# Variants of a minibinder against a periplasmic ABC transporter component

The target was the periplasmic component of an amino acid ABC-type transporter/signal transduction system from Pseudomonadota.

Target sequence: MIRRRSSPLVVAAASLALFQLPAAQAASPTLDKIKEIGKITFGYREASIPFAYLGSDQKPTGLSLDLCSAVADKIKTALRRPELGIEYVPVNASNRIPLLQNGTIDVECGSTTNTAERQRQVSFSIATYVASPRWLVSAASGVTEPKGLDGQTVVITQGSLNFAVAKKIVDDQKLNVMIVQAKDHAESLLMLGTGRATAWFEDDILIAGLVANASDPSTFRMLAATYAPSYYGLMTRREDPEFKALVDAAIKEKMVSGAFDKLYAKWFEAPIPPKGQNLQLPMSEAMKARVASPSDALTP

Starting binder sequence: SIAERIFKMIEAYEAELKSLEEQLEKAIAAFEADGGKDKHIEGIIEDLEDEIKQALGELMDSHFEYEWELAK

Structure prediction before any mutation:
């Protein structure tokens, strides 16, 4: 319908005939490829728990695979092709972008951080996860917020890229802390468990994985404050705005309906395959903000 | 066996990590040779650092799964 063209008068009845399919469907190279080949191909990671990994049956599973299942449903509906096959291709850090660019995969269903540099090569969906370094503290310390670390010992794993972030937080908040280094992440957690340090600063998902494998996870508390967030997105080929919009819509529908909250709980707040561990990682405030207002922005 | 697959996956992640660390060293050397001013190289460095962080996490997860599988 041309609403103005329904102009004065000549036109009134046309609008009901105008449930037009968006022209964007016809213009998407990725959708055209999928239609011609008869299948959707997803890239996945083999050990990126809980985003994309091999489950008990050695098949791809995780939060990103559940979201890509929703993308597949959206594609099938948009193409009116409920019979489309789904193929899964394992990817790694070095090949995930090239395999997307050359058409071997249509969507990367993993844990790739959306960055300005990577956007030169691929497109990203709205954020599927917000990764941040956070403070893990000894529960016995009684510390509930970062200012409570004043006068305490904090541990950083040797070689951690989060050392600079921790140093800046301490300086900005004028905390008088002793920073010690541990040889690896397991030692960092052990120092908390034995009382040699009060806090450990590291990426929340990495901490959660270690704590979930600890003998008594309740001895630790992850503080709510987040820093230097990274935004994960599903990857699609560049210069295909119609396909990106379809992928975004699939994810956004889960967020708006409340289904995303249930997917989050499934993977971060319940037992997961194959070991049955529970990451016990409540949705961060930054992640809640993205669920409430879905975006592919690289800033809060 | 499942354990053998996980062990091969650990070896693959170790090789990937070594390759990423070598790429990072080269990118840092190029950045310094340029006087530390090229934003494109700086972005590559930041992305390589992110990839190394994720690879270390995946390697850790794979080791936990391997140990669990062997203990069954």
């Amino acid at each position: 319908m041309i609403r103005r063209r329904s102009s004065p008068l000549v036109v009134a009845a046309a609008s009901l005939a105008l449930f037009q399919l968006p022209a964007a469907q016809a213009a998407s190279p990725t959708l055209d490829k999928i239609k011609e080949i008869g299948k959707i191909t997803f890239g996945y990671r083999e050990a990126s728990i809980p985003f994309a990994y091999l489950g008990s049956d050695q098949k791809p599973t995780g939060l990103s695979l559940d979201l890509c299942s929703a993308v597949a449903d959206k594609i099938k509906t948009a193409l009116r092709r409920p019979e489309l096959g789904i193929e899964y291709v394992p990817v790694n850090a070095s090949n995930r972008i090239p395999l997307l660019q050359n058409g071997t995969i249509d969507v990367e269903c993993g844990s790739t951080t959306n960055t300005a540099e990577r956007q030169r090569q691929v497109s990203f969906s709205i954020a599927t996860y917000v990764a941040s370094p956070r403070w893990l503290v000894s529960a016995a310390s009684g510390v509930t917020e970062p200012k409570g670390l004043d006068g305490q010992t904090v541990v950083i794993t040797q070689g951690s890229l989060n050392f600079a972030v921790a140093k800046k937080i301490v300086d900005d908040q004028k905390l008088n802390v002793m920073i010690v280094q541990a040889k690896d992440h397991a030692e960092s957690l052990l120092m908390l468990g034995t009382g040699r340090a009060t806090a450990w600063f590291e990426d929340d998902i990495l901490i959660a994985g270690l704590v979930a494998n600890a003998s008594d996870p309740s001895t630790f508390r992850m503080l709510a404050a987040t820093y230097a967030p990274s935004y994960y997105g599903l990857m699609t080929r560049r210069e295909d705005p119609e396909f990106k919009a379809l992928v975004d819509a699939a994810i956004k529908e889960k967020m708006v309906s409340g289904a995303f909250d249930k997917l989050y709980a499934k993977w971060f707040e319940a037992p997961i395959p194959p070991k049955g561990q529970n990451l016990q990682l409540p949705m961060s405030e930054a992640m809640k903000a993205r669920v409430a207002s879905p975006s592919d922005a690289l800033t809060p | 066996s499942i354990a053998e697959r996980i062990f091969k996956m650990i070896e693959a992640y170790e090789a990937e990590l070594k390759s990423l660390e070598e790429q990072l060293e080269k990118a840092i050397a190029a950045f310094e040779a340029d006087g530390g001013k090229d934003k494109h190289i700086e972005g590559i460095i930041e992305d390589l650092e992110d990839e190394i962080k994720q690879a270390l996490g995946e390697l850790m997860d794979s080791h936990f799964e391997y140990e669990w599988e062997l203990a069954k």

All structures and effects on binding described here were computed, so they are plausible estimates and not measured results.

## The middle of helix 2

Variant 1 carried E51D and L56K, both in helix 2 of the binder. Its predicted affinity was greatly improved over that of the starting design. E51 had rested against target A93 and formed a salt bridge with target R118. D51, shorter by a methylene group, kept these contacts and also paired with target R96. Position 56 had no steady contact with the target as either leucine or lysine, and binder K53 lost its contact with target L161.

The shorter acid may have held its charge where both arginines could share it, although neither mutation was tested alone. Both were carried forward, and this variant became the running best.

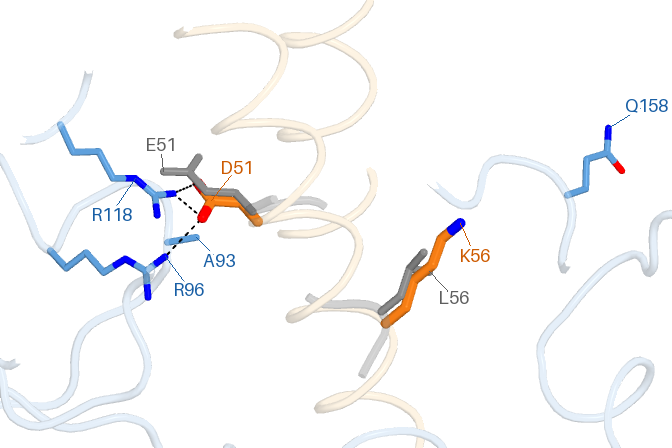
E51D and L56K near target A93, R96, R118 and Q158, with the old side chains in gray, the new ones in orange and the target's residues in blue. The close-ups each come from a single predicted structure, whose polar contacts are dashed; some don't hold up in repeat predictions, and the text doesn't count them.

Variant 2 introduced D50Y and D51N. Swapped into the running best, these changes severely impaired predicted binding. Binder D50 had made a hydrogen bond to target T113 and a salt bridge with target R118, while D51 had paired with target R96 and R118. The variant could not be placed reliably on the target, so its contacts were unknown. Neutralizing neighboring acids probably left the arginines without partners, and the tyrosine ring may also have been too bulky. The pair was dropped.

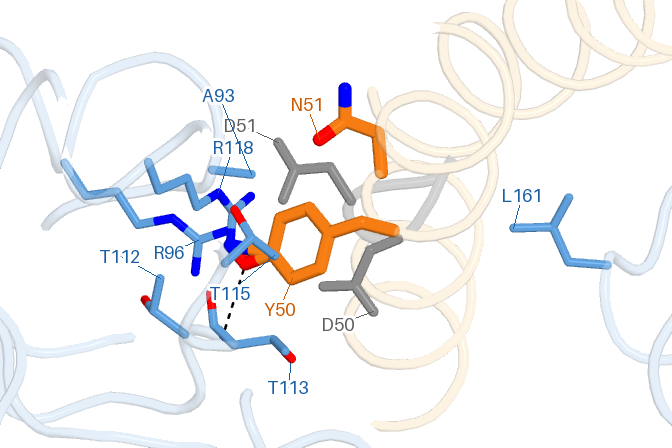
D50Y and D51N, shown with target residues including R96, T113, T115 and R118.

## Helix 1 and its neighbors on helix 2

Variant 3 combined E16I in helix 1 with I44R in helix 2. Swapping them in was predicted to leave an about equally good binder. E16 had lain against target N92 and hydrogen-bonded to the backbone of target A93 and S94, whereas I16 kept only the N92 contact. I44 had packed against target E117, and R44 merely grazed that residue, forming no salt bridge despite its opposite charge. The hydrogen bonds of E16 therefore seemed dispensable, unless the mutations offset each other. The running best was unchanged.

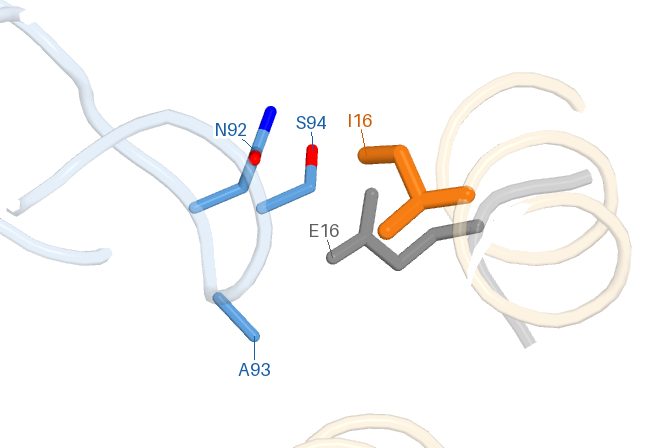
E16I beside target N92, A93 and S94.

Variant 4 gave the binder D51M and K53D, with which it was expected to bind the target far worse. D51 had formed salt bridges with target R96 and R118, and K53 had paired with target D203. No dependable model of the new complex emerged. On chemical grounds, methionine could not replace the charge at position 51, and an aspartate at 53 would face another acid. Either could have upset this stretch of helix 2, and neither was kept.

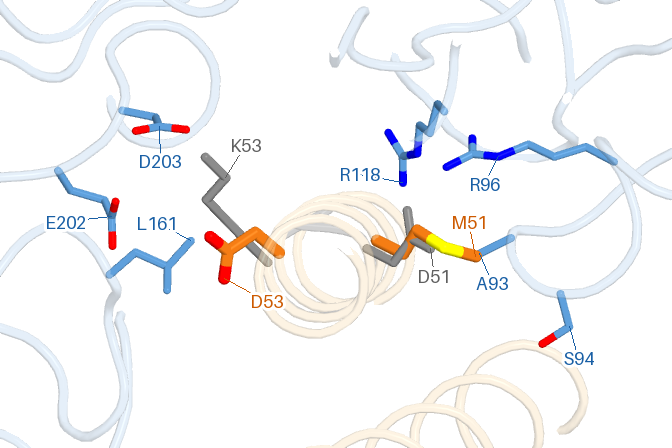
D51M and K53D laid onto the earlier design's pose, with target residues including R96, R118, E202 and D203.

In variant 5 the binder was altered by L20G and K53E. Its modelled grip on the target was thereby greatly loosened. L20, in helix 1, had packed against target A93, and glycine made no lasting contact in its place. E53 lost the salt bridge to target D203 and sat close to the like charge of target E202. It did hydrogen-bond to target H185 and touch target L206, and binder Q54 gained a hydrogen bond to target R96.

Repulsion from the acidic patch was a plausible cause, consistent with the variant containing K53D. However, glycine removed packing and tends to destabilize helices, so it may have contributed. The mutations were discarded.

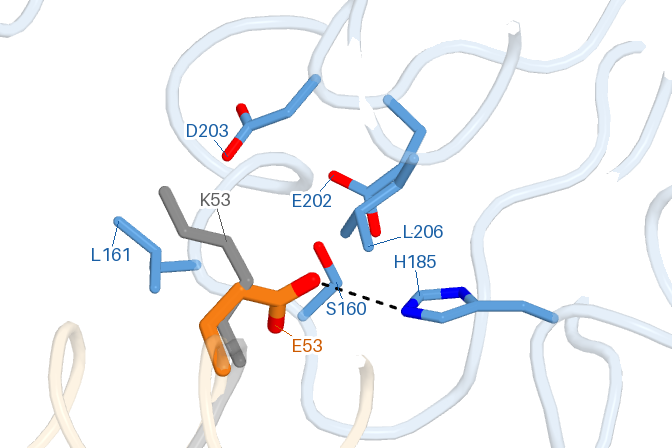
K53E among target S160, L161, H185, E202, D203 and L206.

Variant 6 placed M9Q and E16K in helix 1. Taken together, they were predicted to make binding much less tight than in the running best. M9 had packed against target E46 and A47, which the more polar Q9 only brushed. K16 hydrogen-bonded to target S94 but lost the glutamate's contacts with target N92 and A93. Since isoleucine had been tolerated at position 16, losing the acid seemed an insufficient explanation. The loss of methionine packing, or a positive charge introduced near an arginine-rich surface, was more likely. Neither mutation was retained.

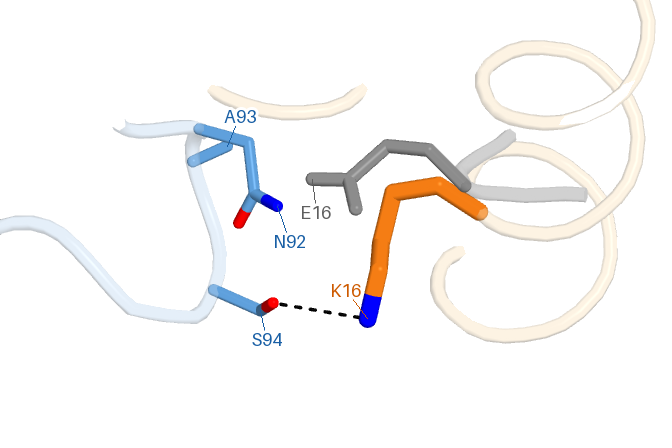
E16K next to target N92, A93 and S94.

Variant 7 carried E16V and I44Y, and its predicted affinity was badly compromised. In the running best, E16 had contacted the target loop from N92 to S94, and I44 had rested on target E117. The variant's position on the target was too uncertain for its contacts to explain the result. Both sites had accepted other residues in variant 3, which suggested a problem with these particular replacements, perhaps valine's low helix propensity or tyrosine's rigid bulk. The running best stood.

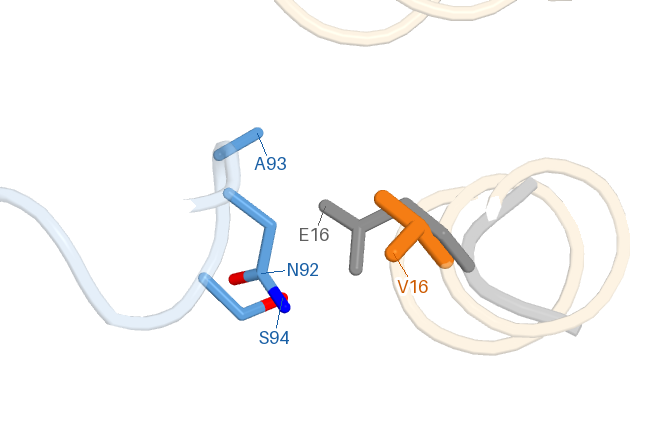
E16V overlaid on the earlier design's pose, with target N92, A93 and S94.

## Along the face of helix 2

Variant 8 introduced D47E and F64E, toward opposite ends of helix 2. Swapped into the running best, they impaired predicted binding. E47 kept the hydrogen bond to target T115 and stayed against target R118, but no longer formed a salt bridge with it. F64 had packed against target L210 and N213, whereas E64 paired with target K275. Elsewhere, binder K53 gained contacts with target H185, E202 and L206, and binder I44 lost its contact with target E117.

A salt bridge near the edge of the interface may have been a poor exchange for aromatic packing, though the longer acid at 47 could not be excluded as a cause. The pair was set aside.

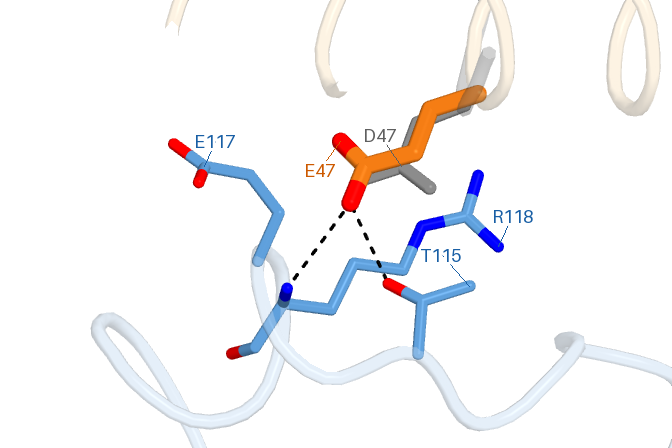
D47E with target T115, E117 and R118.

Variant 9 gave the binder E16Q and E58R, and it was expected to bind far worse as a result. E58, in helix 2, had formed a salt bridge with target R45, packed against target A47 and S48, and hydrogen-bonded to that serine. E16 had held the backbone of target A93 and S94. No trustworthy arrangement was found for the new complex. Glutamine was a mild substitution, so the likelier problem was an arginine facing target R45, although this was not isolated. Neither change went forward.

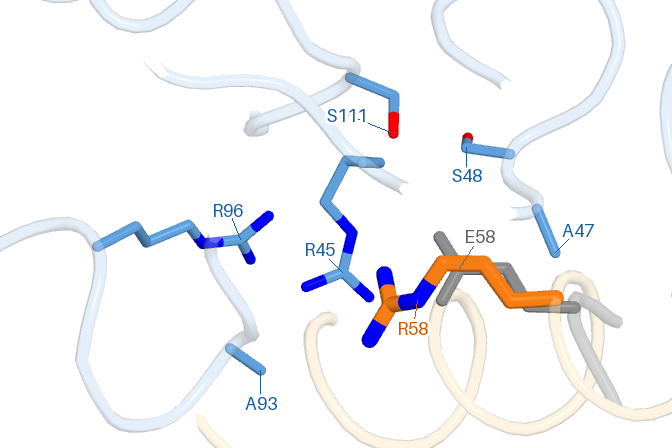
E58R laid onto the earlier design's pose, with target residues including R45, A47, S48 and R96.

In variant 10 the binder was altered by A12R and Q54H, and its modelled grip on the target was tightened. A12, in helix 1, had made no steady contact, but the longer R12 reached target E46 and formed a salt bridge. Q54 had hydrogen-bonded to target S111 and T113. H54 exchanged those bonds for a hydrogen bond and packing with target Y232. In addition, the binder's own E46 came against target L161, binder I52 against target G159, and binder K53 against target S160.

The new charge pair and the fit of a polar ring against tyrosine could each have helped, and their shares were unresolved. Both mutations entered the running best.

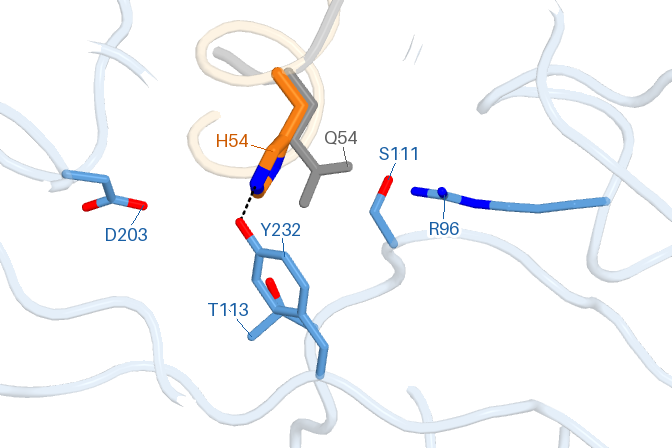
Q54H among target R96, S111, T113, D203 and Y232.

Variant 11 combined I2H and D47R. It was predicted to bind much less tightly than the running best. Position 2, at the start of helix 1, touched target Q58 with either side chain. D47 had hydrogen-bonded to target T115, lain against target E117, and held target R118 through a salt bridge and a backbone hydrogen bond. R47 retained only a glancing contact with R118, and binder I44 came away from target E117. A long, positive side chain beside R118 probably disrupted this whole patch. The variant was not kept.

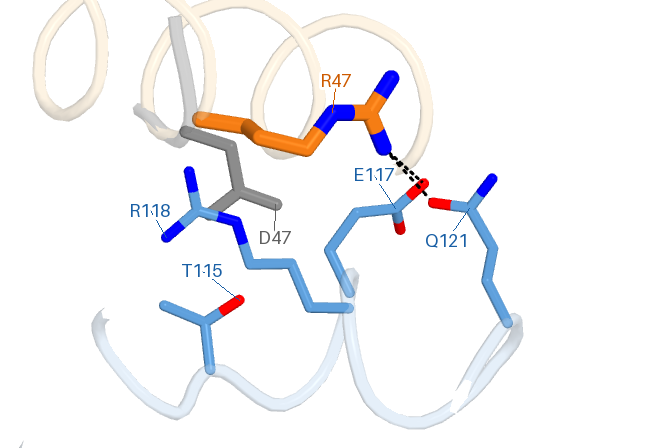
D47R beside target T115, E117, R118 and Q121.

## The target's loops and the ends of the binder's helices

Variant 12 carried E49H and K56G in helix 2. Its predicted affinity was essentially unaltered. H49 kept the glutamate's contact with target L161 and added packing and a hydrogen bond at the backbone of target G159. In the running best, K56 had by now formed hydrogen bonds to the backbone of target Q158 and K183 and lay against target H185. G56 only skimmed H185.

Other contacts shifted too. Binder E16 paired with target R45, and binder Q23 and E58 hydrogen-bonded to target S94 and S48, respectively. Binder I2, I52 and K53 lost their respective contacts with target Q58, G159 and S160. Gains and losses may have cancelled, or each may have mattered little. The running best stayed as it was.

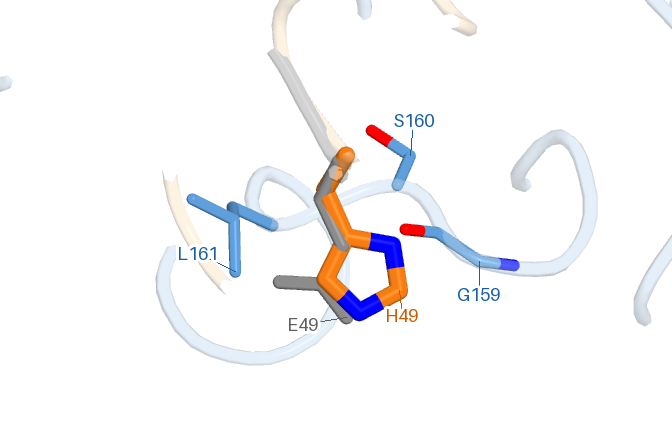
E49H alongside target G159, S160 and L161.

Variant 13 introduced A55V and E65M in helix 2. Swapped into the running best, they boosted predicted binding. A55 had made no steady contact, and V55 only just reached target R45. E65 had lain against target I49 and P274, while M65 settled against target A47, I49 and L54. Binder D61 also gained packing with target A47 and a hydrogen bond to the backbone of target I49, and binder E16 paired with target R45.

A flexible, nonpolar methionine plausibly suited this hydrophobic patch better than a carboxylate, which is costly to remove from water. Valine may have contributed as well, and both mutations were carried into the running best.

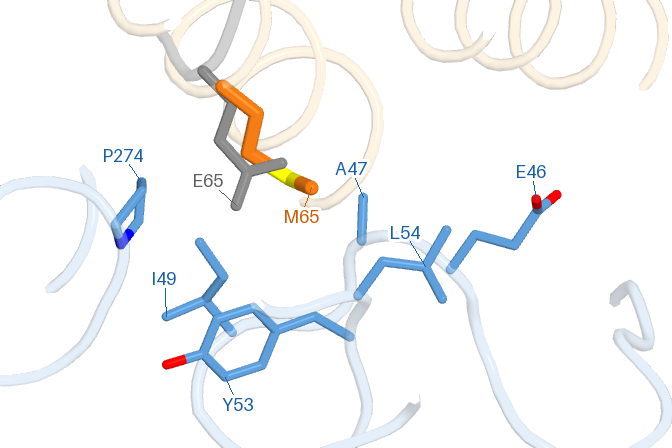
E65M with target residues including A47, I49, L54 and P274.

Variant 14 combined I2T and I52T. Swapping them in left the binder about equally strong in the prediction. T2 touched target Q58 and T52 touched target G159, just as the isoleucines had. Threonine shares isoleucine's branched shape, and these contacts apparently did not require the larger, more hydrophobic residue. Neither mutation was adopted.

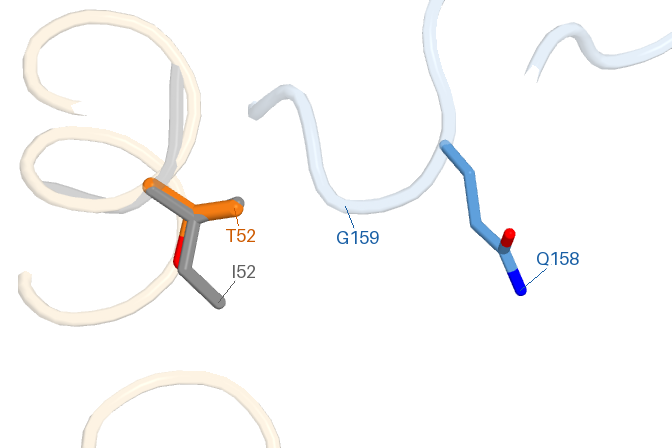
I52T next to target Q158 and G159.

Variant 15 gave the binder R5H and D47N, with which it was expected to bind much as before. R5, in helix 1, had only grazed target Q58, and H5 made similarly faint contacts with target E46, L54 and Q58. N47 lost the salt bridge to target R118 but kept the packing and backbone hydrogen bond there, along with the hydrogen bond to target T115. Binder M9 lost its contact with target A47.

Set beside the variants containing D47E and D47R, this suggested that a short, hydrogen-bonding side chain mattered more at position 47 than a negative charge. The running best was retained.

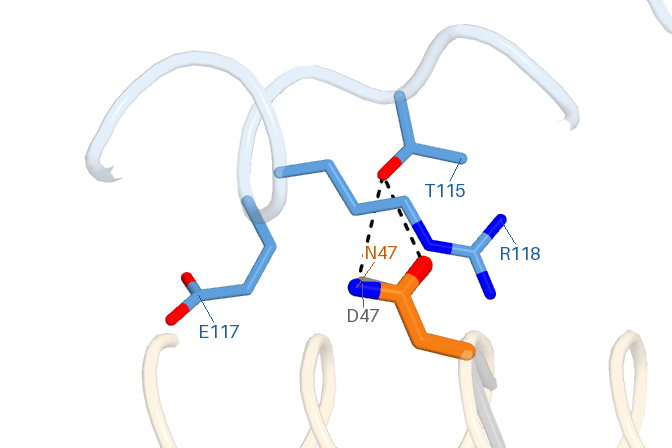
D47N near target T115, E117 and R118.

## The whole interface

The best design overall was variant 13, which carried A12R, E51D, Q54H, A55V, L56K and E65M. It was predicted to bind far better than the starting design.

Final binder sequence: SIAERIFKMIERYEAELKSLEEQLEKAIAAFEADGGKDKHIEGIIEDLEDDIKHVKGELMDSHFMYEWELAK

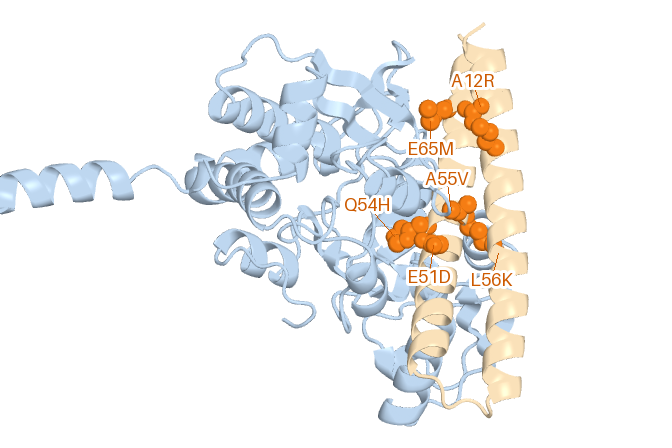
The final complex, with the target in pale blue, the binder in pale orange and the side chains that differ from the start as orange spheres.

The predictions favored a binder whose second helix matched the target's charges, though every mutation came in a pair and preferences at single positions remained inferences. The favored arrangement had aspartate at 50 facing target T113 and R118, aspartate at 51 between target R96 and R118, lysine at 53 against target D203, and glutamate at 58 against target R45. Position 47 suited a short polar residue, either aspartate or asparagine, able to hydrogen-bond to target T115.

Around that center, the predictions favored arginine at 12 for target E46 together with histidine at 54 for target Y232. They also favored nonpolar packing, with binder M9 and M65 around target A47, binder L20 on target A93, and binder F64 near target N213 and P274. Positions 2, 5, 49, 52 and 56 tolerated the changes tried, while 16 and 44 accepted isoleucine and arginine but appeared with other residues only in poorer variants.

The changes to avoid, by these predictions, were reversing the charge at 47, 53 or 58, stripping the acids from 50 and 51, and replacing the packing residues at 9, 20 or 64 with polar side chains or glycine.